Target, acylphosphatase from a Bacteroidota bacterium: MPRARWRVQIFGKVQGVFFRKYAQMTAESLGLGGFVQNEPDGSVLAEIEGEEDALEKFVQWAHRGSPAARVERVVVKKDLPLVGEQAFRITG

Starting nanobody, numbered sequentially along the chain: QVQLAESGGGLVQAGGSLRLSCAASGRPGSLYNMGWFRQAPGKERDFVAGILIALGLIYYADSVKGRFTITRDNYKNTLYLQMDSLKPEDTAVYYCKGILFDEETDNIERVWGQGTLVTVSS

Co-folded model of the target and the binder:
Amino acid sequence: MPRARWRVQIFGKVQGVFFRKYAQMTAESLGLGGFVQNEPDGSVLAEIEGEEDALEKFVQWAHRGSPAARVERVVVKKDLPLVGEQAFRITG
Amino acid sequence: QVQLAESGGGLVQAGGSLRLSCAASGRPGSLYNMGWFRQAPGKERDFVAGILIALGLIYYADSVKGRFTITRDNYKNTLYLQMDSLKPEDTAVYYCKGILFDEETDNIERVWGQGTLVTVSS
């Protein structure tokens, strides 16, 4: 079973719209570990770890985001080193 | 409040099929996500399959992909797990999980059913 870890950075109207809460619910539904946090530049940063199909589904969700979000761009960096995170947490 | 009740577990021979049901009651329209997890004796609870209800996105764990199918009946507010080509390794208690978010309280609620036992014999 190939596990992977990706970095996902989400740009747009994505802070103050419960984006991180919806990301947490989405990751839990997909069985992903990692974290999500607000960035000083107004973006949301996530690292997601798990099965590649689940990672792809998370990114598909991220293009829509939370109900109140307006996502403009999603940047994905693949092939991060595995951390072994099983839980998905909001870190900031 | 939302309550989840699983059914459909039982004893089946390897290669057989079972269909699990998870009936949601209370305020089931408030669910954001639903999924199936399983726990074998002495092991942690593992993800099996899930659905992002609003987007209709479905995902499976690699160990069950191609053998299990998740579906949802909005009329009955029931999540199903069709399990085909069952193996002894699929033996576990299967749990339904629901996730809700209350934006007013900024609170995520996680609801579990009581579980249903699936035993796959050789």
């Amino acid at each position: 079973m190939p596990r992977a870890r990706w970095r996902v950075q989400i740009f747009g109207k994505v802070q103050g719209v419960f984006f991180r809460k919806y990301a947490q619910m989405t990751a839990e539904s997909l069985g992903l570990g990692g974290f999500v946090q607000n960035e000083p530049d107004g973006s949301v940063l996530a690292e997601i770890e798990g099965e590649e199909d689940a990672l792809e589904k998370f990114v598909q969700w991220a293009h829509r985001g939370s109900p109140a979000a307006r996502v403009e761009r999603v940047v994905v960096k693949k092939d991060l080193p595995l951390v072994g995170e099983q839980a998905f947490r909001i870190t900031g | 409040q939302v309550q989840l009740a699983e059914s459909g577990g039982g004893l089946v021979q390897a290669g057989g099929s079972l269909r699990l049901s998870c009936a949601a009651s209370g305020r089931p329209g408030s669910l954001y996500n639903m999924g199936w997890f399983r726990q074998a004796p002495g092991k942690e609870r593992d993800f099996v399959a899930g659905i992002l209800i609003a987007l209709g996105l479905i995902y499976y764990a690699d160990s069950v992909k191609g053998r299990f199918t998740i579906t949802r009946d909005n009329y009955k507010n029931t999540l199903y797990l069709q399990m085909d080509s069952l193996k002894p390794e699929d033996t576990a208690v299967y749990y339904c999980k629901g996730i809700l978010f209350d934006e007013e309280t900024d609170n995520i609620e996680r609801v579990w059913g009581q579980g249903t036992l699936v035993t796959v014999s050789s």

All structures and binding effects described here were computed rather than measured.

## Candidate 1

The binder received L52->I + I99->D + F101->L. In CDR2, L52 had rested on the target's T26; in CDR3, I99 had touched M25, and F101 had covered F18, K21, Y22 and M25. Computed binding went up, making this the current lead. All three positions kept their partners, while binder L57 gained target K57 and binder D106 gained F18. Smaller leucine may have let the loop settle, but no swap was isolated, and D99 brought a like charge near target E28.

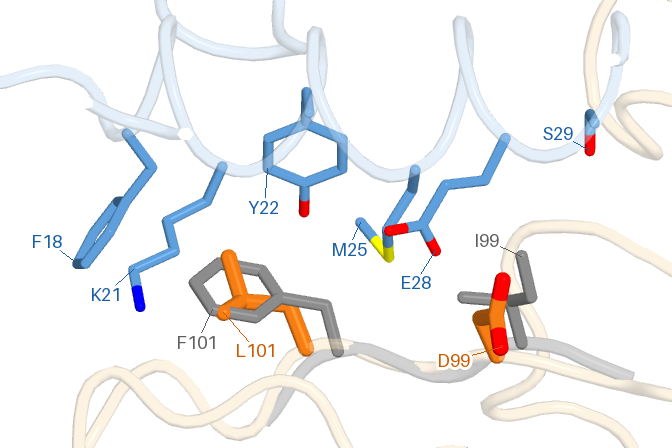
F101->L and I99->D beside target F18, K21, Y22, M25 and E28, with old side chains gray, new ones orange and target residues blue. Throughout, dashed lines are the polar contacts of just the one model drawn; the text follows the consensus of the predictions, so the two can differ.

## Candidate 2

Next came Y59->V + D106->T + R110->T. Y59, in CDR2, had lain against the target's L30, D53, A54 and K57 and hydrogen-bonded to E51. D106 had touched F18 and bonded through its backbone to K21, and R110 had formed a salt bridge with E28. Computed binding fell sharply, and no reliable pose emerged. Losing both a broad aromatic contact and a charge pair was a plausible cause.

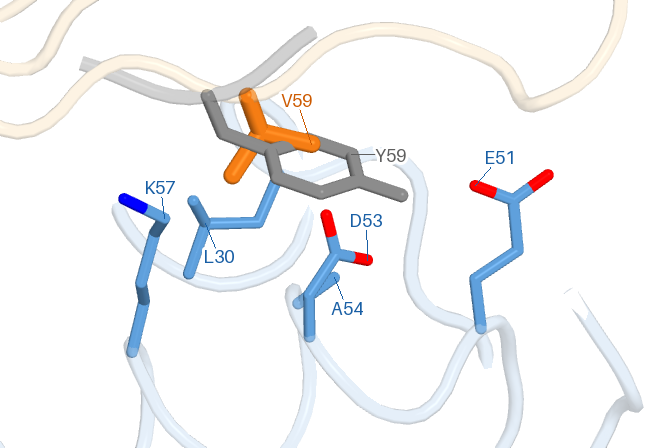
Y59->V with target L30, E51, D53, A54 and K57.

## Candidate 3

Y59->F + L101->M + I108->L altered the tyrosine bonded to target E51, the leucine over F18 and Y22, and a CDR3 isoleucine against K21, Q24 and M25. These conservative swaps were expected to reduce affinity greatly, and the binder's placement became uncertain. Phenylalanine lacks the hydroxyl that could bond to E51, though the reshaped CDR3 side chains may also have mattered.

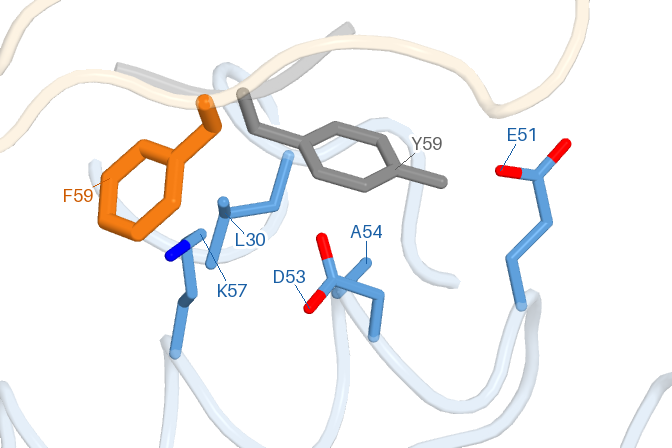
Y59->F with target L30, E51, D53, A54 and K57.

## Candidate 4

This candidate carried Y32->D + I51->V + L57->F. Y32, in CDR1, had met the target's Y22 and M25 and hydrogen-bonded to T26 and W61. I51 had no stable partner, and L57 had touched K57 and Q60. Computed binding went down. D32 retained only M25, while F57 lay against target Q60 and W61. Aspartate was probably too short and polar to replace the ring and its bonds.

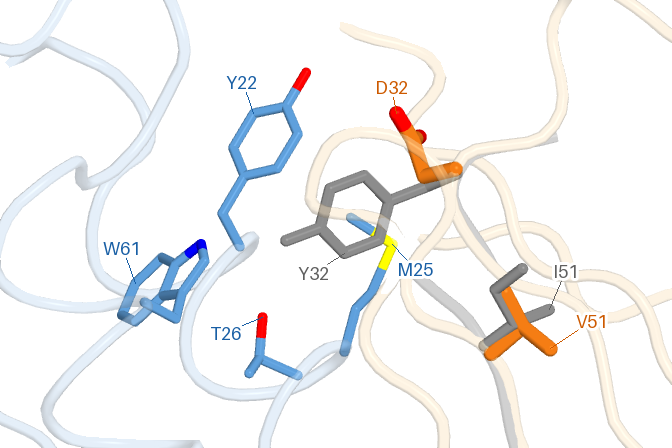
Y32->D and I51->V with target Y22, M25, T26 and W61.

## Candidate 5

In N33->F + G50->R + L101->A, the CDR1 asparagine had bonded to target S29 and the backbone of M25. G50, in CDR2, had grazed S29, and L101 had covered the F18 patch. A large drop in computed binding followed, with no dependable pose. Two bulky replacements may have crowded S29, while alanine offered little hydrophobic cover.

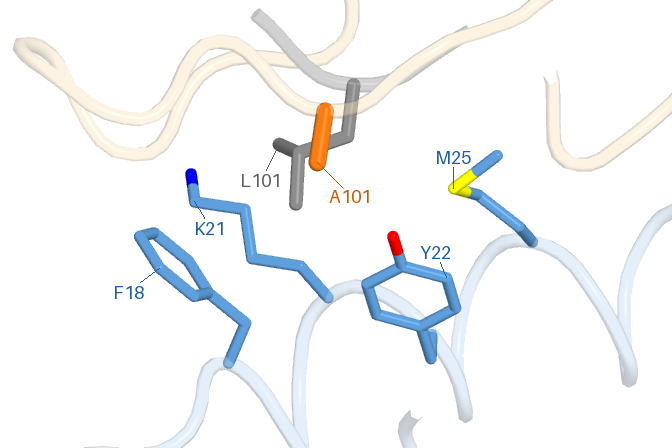
L101->A with target F18, K21, Y22 and M25.

## Candidate 6

The swaps were I52->L + D99->L + L100->R + L101->F. I52 had touched the target's T26, D99 and marginally L100 had met M25, and L101 had covered the F18 patch. Computed binding stayed about level, so the current lead stood. The swapped positions kept their packing partners, and the like-charge pairing with E28 disappeared. However, binder Y32 lost its bond to T26 and D106 lost F18, so gains and losses may have cancelled.

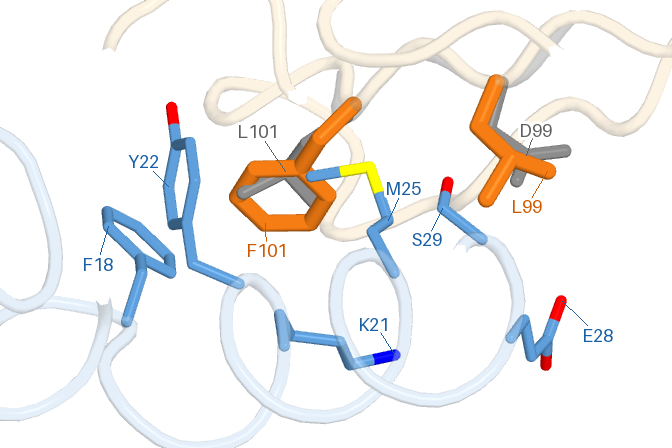
L101->F and D99->L with target F18, K21, Y22, M25 and E28.

## Candidate 7

N33->S + L55->D + L100->R + N107->R spanned all three CDRs. N33 had bonded to the target's M25 and S29, L55 had leaned on R64, L100 had skimmed M25, and N107 had no lasting contact. The set was expected to enhance affinity greatly and became the current lead. S33 kept only the bond to S29, while D55, R100 and R107 just brushed target W61, M25 and K21, respectively. These contacts did not explain the gain, although serine may have fitted more easily.

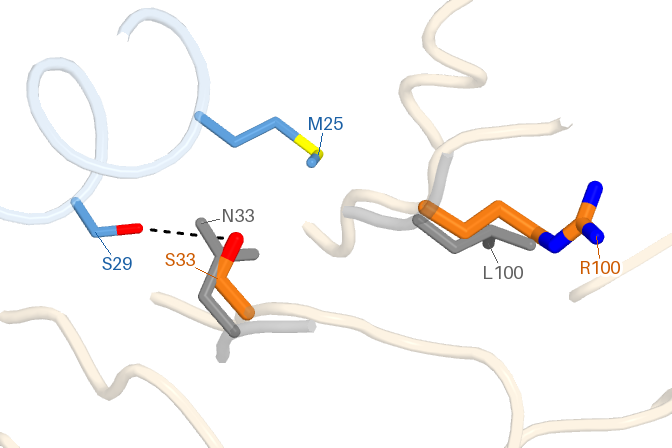
N33->S and L100->R with target M25 and S29.

## Candidate 8

G50->N + L101->Y + I108->V changed the glycine near target S29, the leucine now on F18, K21 and Y22, and the isoleucine on K21, Q24 and M25. Computed binding went down steeply. N50 bonded to S29 and Y101 added M25, but V108 kept only M25. The binder's framework F47 also lost target S29, L30 and G31, suggesting that a side chain at 50 displaced it.

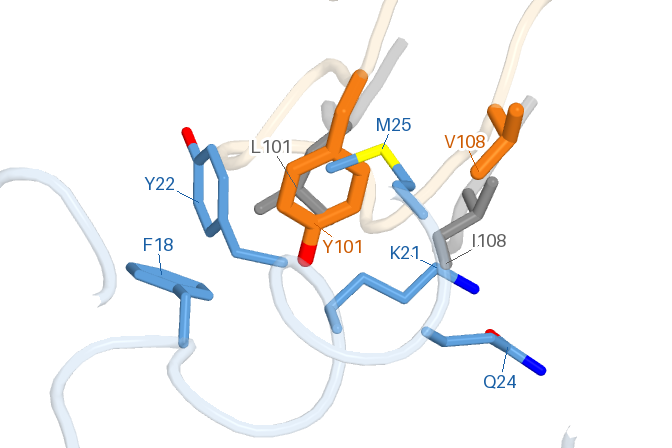
L101->Y and I108->V with target F18, K21, Y22, Q24 and M25.

## Candidate 9

The current lead next took L57->Y + Y59->S + R100->I + R110->F. L57 had touched the target's K57, Y59 had spanned L30 and E51, R100 had grazed M25, and R110 had paired with E28. These swaps were expected to reduce affinity severely, and no convincing complex formed. Serine probably could not fill the tyrosine's space, and phenylalanine offered E28 no charge.

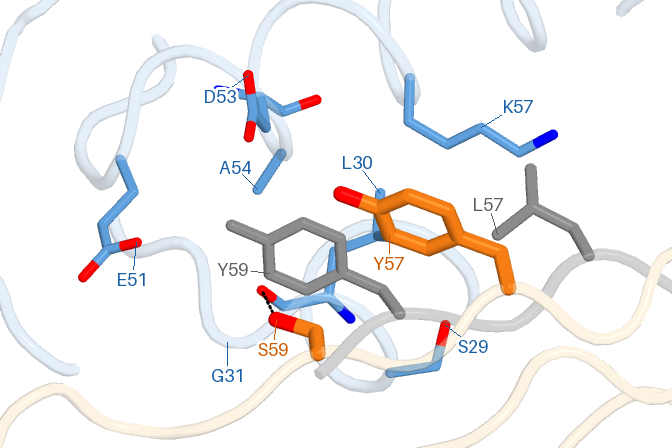
Y59->S and L57->Y with target L30, E51, D53, A54 and K57.

## Candidate 10

S33->N + D99->L + L101->F replaced the residues facing target S29, M25 and the F18 patch, respectively. Computed binding dropped far below the current lead's. N33 bonded to the backbone of M25 instead of to S29, L99 met M25 and E28, and F101 added M25, while binder D106 lost F18. The last two swaps had appeared in candidate 6 with no net cost, which hinted that serine mattered at 33, though the backgrounds differed.

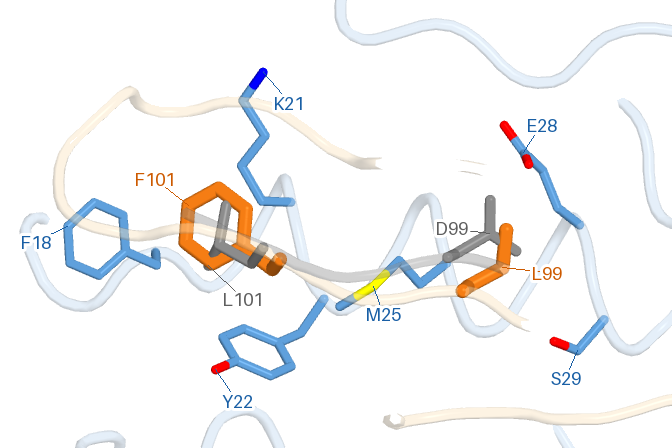
L101->F and D99->L with target F18, K21, Y22, M25 and E28.

## Candidate 11

This set was Y32->M + D55->H + E103->L + R110->K. Y32 had bonded to the target's T26 and W61, and D55 had brushed W61. E103, in CDR3, had touched F18 and bonded to Y22, and R110 had paired with E28. Computed binding plunged, leaving the pose unresolved. Lysine preserved the charge, but methionine and leucine probably could not replace the hydrogen bonds.

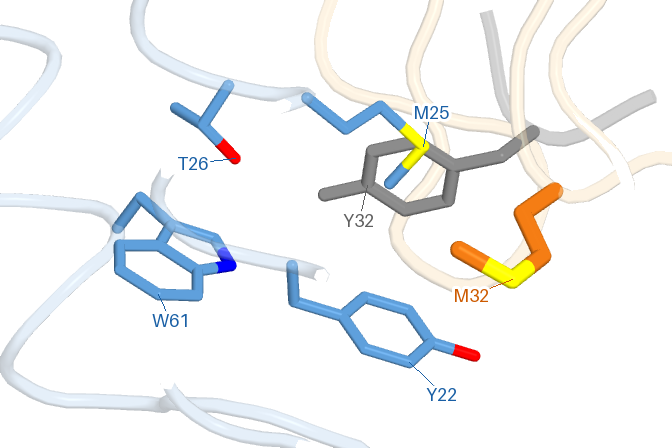
Y32->M with target Y22, M25, T26 and W61.

## Candidate 12

S33->G + Y59->D + L101->R + D106->E affected the binder's bonds to target S29, E51 and K21, along with its cover over F18. The combination was expected to reduce affinity markedly and gave no trustworthy pose. Besides losing the ring, D59 would face the acidic E51 and D53, and R101 would approach the basic K21, so repulsion may have contributed.

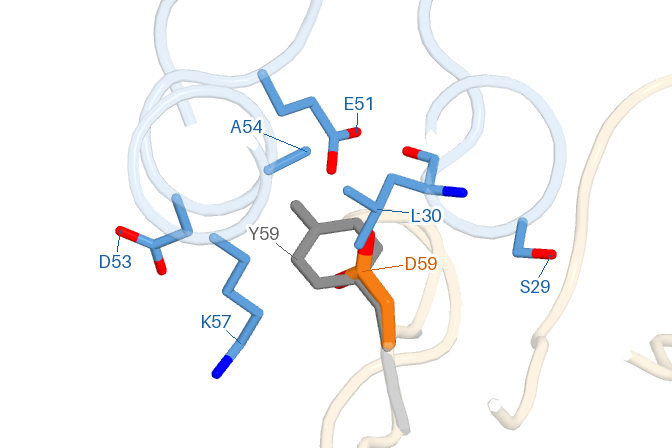
Y59->D, overlaid on the earlier design's pose, with target L30, E51, D53, A54 and K57.

## Candidate 13

In Y32->R + R100->P + L101->D + E103->F, the old residues at 32, 101 and 103 had all contacted target Y22, while R100 had skimmed M25. Computed binding went down heavily, with no settled placement. Two new charges probably suited this largely hydrophobic surface poorly, and proline may have distorted CDR3.

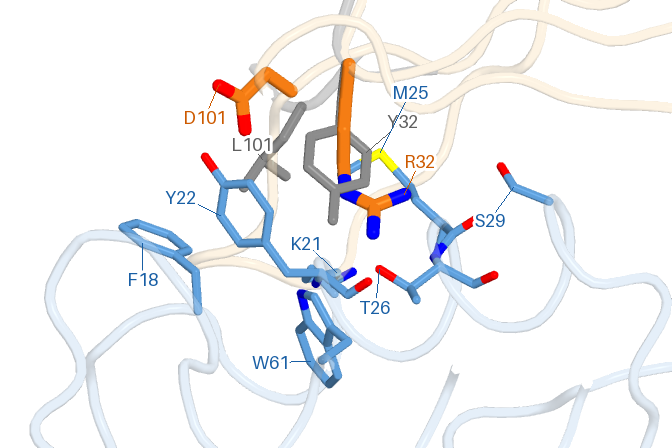
Y32->R and L101->D, overlaid on the earlier design's pose, with target F18, K21, Y22, M25, T26 and W61.

## Candidate 14

Here the swaps were I58->V + Y59->W + I108->V + R110->I. I58 had grazed the target's K57, Y59 had bonded to E51, I108 had lain along K21, Q24 and M25, and R110 had paired with E28. The result was much lower computed binding. W59 shifted to target S29 and L30, leaving E51, D53, A54 and K57. V108 lost Q24, and I110 found no stable partner. A larger ring apparently could not substitute for tyrosine, and the lost salt bridge likely added to the cost.

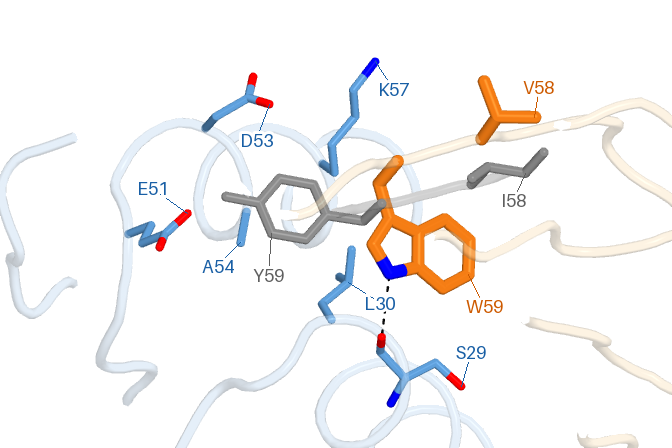
Y59->W and I58->V with target S29, L30, E51, D53, A54 and K57.

## Candidate 15

S33->L + G50->Y + D55->H enlarged two residues facing target S29 and one at the edge of W61. The trio was expected to reduce affinity substantially. L33 touched M25 but made no bond to S29, Y50 pressed on S29, and H55 engaged target W61, R64 and G65. Binder F47 again lost all three partners, so crowding near S29 may have outweighed the additions.

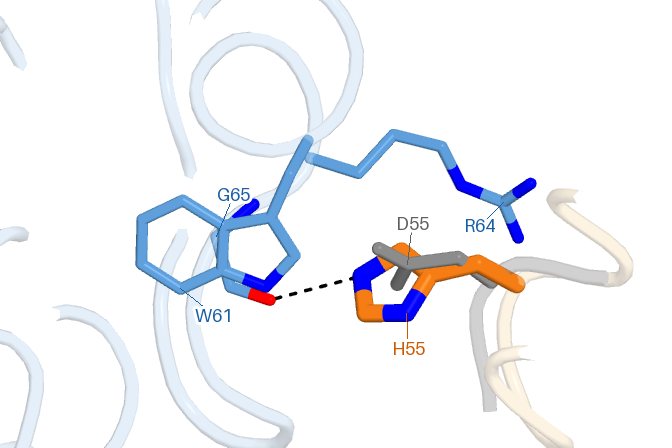
D55->H, with the old binder overlaid on the new pose, beside target W61, R64 and G65.

## Candidate 16

The binder took G29->S + D99->I + R107->E. G29, in CDR1, had no regular partner, D99 had touched target M25 near E28, and R107 had brushed K21. Computed binding declined. I99 met M25 and E28, binder S29 stayed clear of the target, and E107 still only grazed K21. Binder E103 lost both F18 and Y22, so a shift in CDR3 may have offset any relief of repulsion.

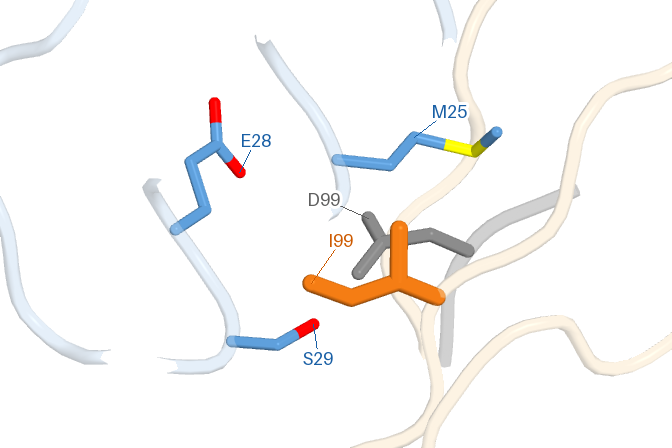
D99->I with target M25, E28 and S29.

## Candidate 17

G50->F + D55->N + D99->S replaced residues that had lightly touched the target's S29 and W61 and rested on M25, respectively. Computed binding went down by a wide margin. F50 lay on target S29 and L30, N55 grazed R64, and S99 scarcely reached M25. Binder F47 lost L30 and G31, and framework D62 lost its bond to M1, again suggesting too little room at 50.

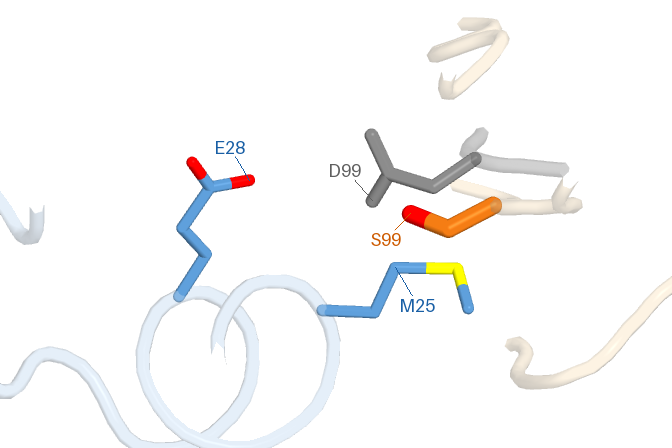
D99->S with target M25 and E28.

## The resulting design

Candidate 7 was the best overall, with computed binding far above the start. It carried L52->I + I99->D + F101->L from candidate 1, plus N33->S + L55->D + L100->R + N107->R.

Its sequence: QVQLAESGGGLVQAGGSLRLSCAASGRPGSLYSMGWFRQAPGKERDFVAGIIIADGLIYYADSVKGRFTITRDNYKNTLYLQMDSLKPEDTAVYYCKGDRLDEETDRIERVWGQGTLVTVSS

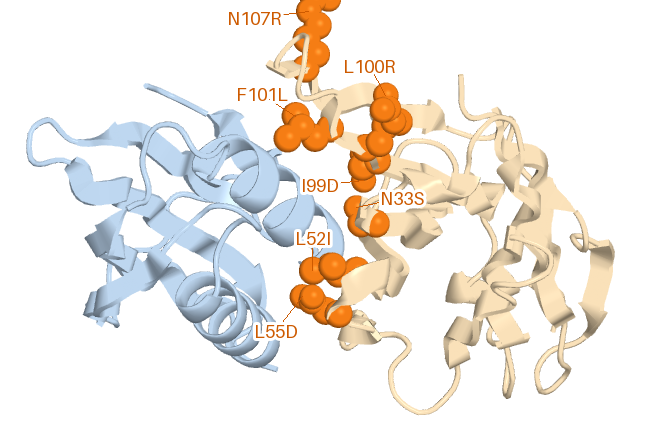
The whole final complex, with the target pale blue, the binder pale orange and side chains differing from the start as orange spheres.

## What this target wants

Since swaps always came in groups, each preference was an inference. The predictions favored tyrosine at binder positions 32 and 59, combining a ring with hydrogen bonds to target T26 and W61 or to E51. They favored aliphatic L101 and I108 over the surface from target F18 to M25, with binder E103 bonded to Y22 and D106 holding K21 through its backbone. R110 paired with target E28, as did the untested K97.

Near target S29, the predictions favored small residues, serine at 33 and glycine at 50, leaving room for framework F47. They disfavored bulk there, charge at 101, and replacing either tyrosine or R110. Extra contacts and the removal of the like charge at 99 did not reliably raise computed binding.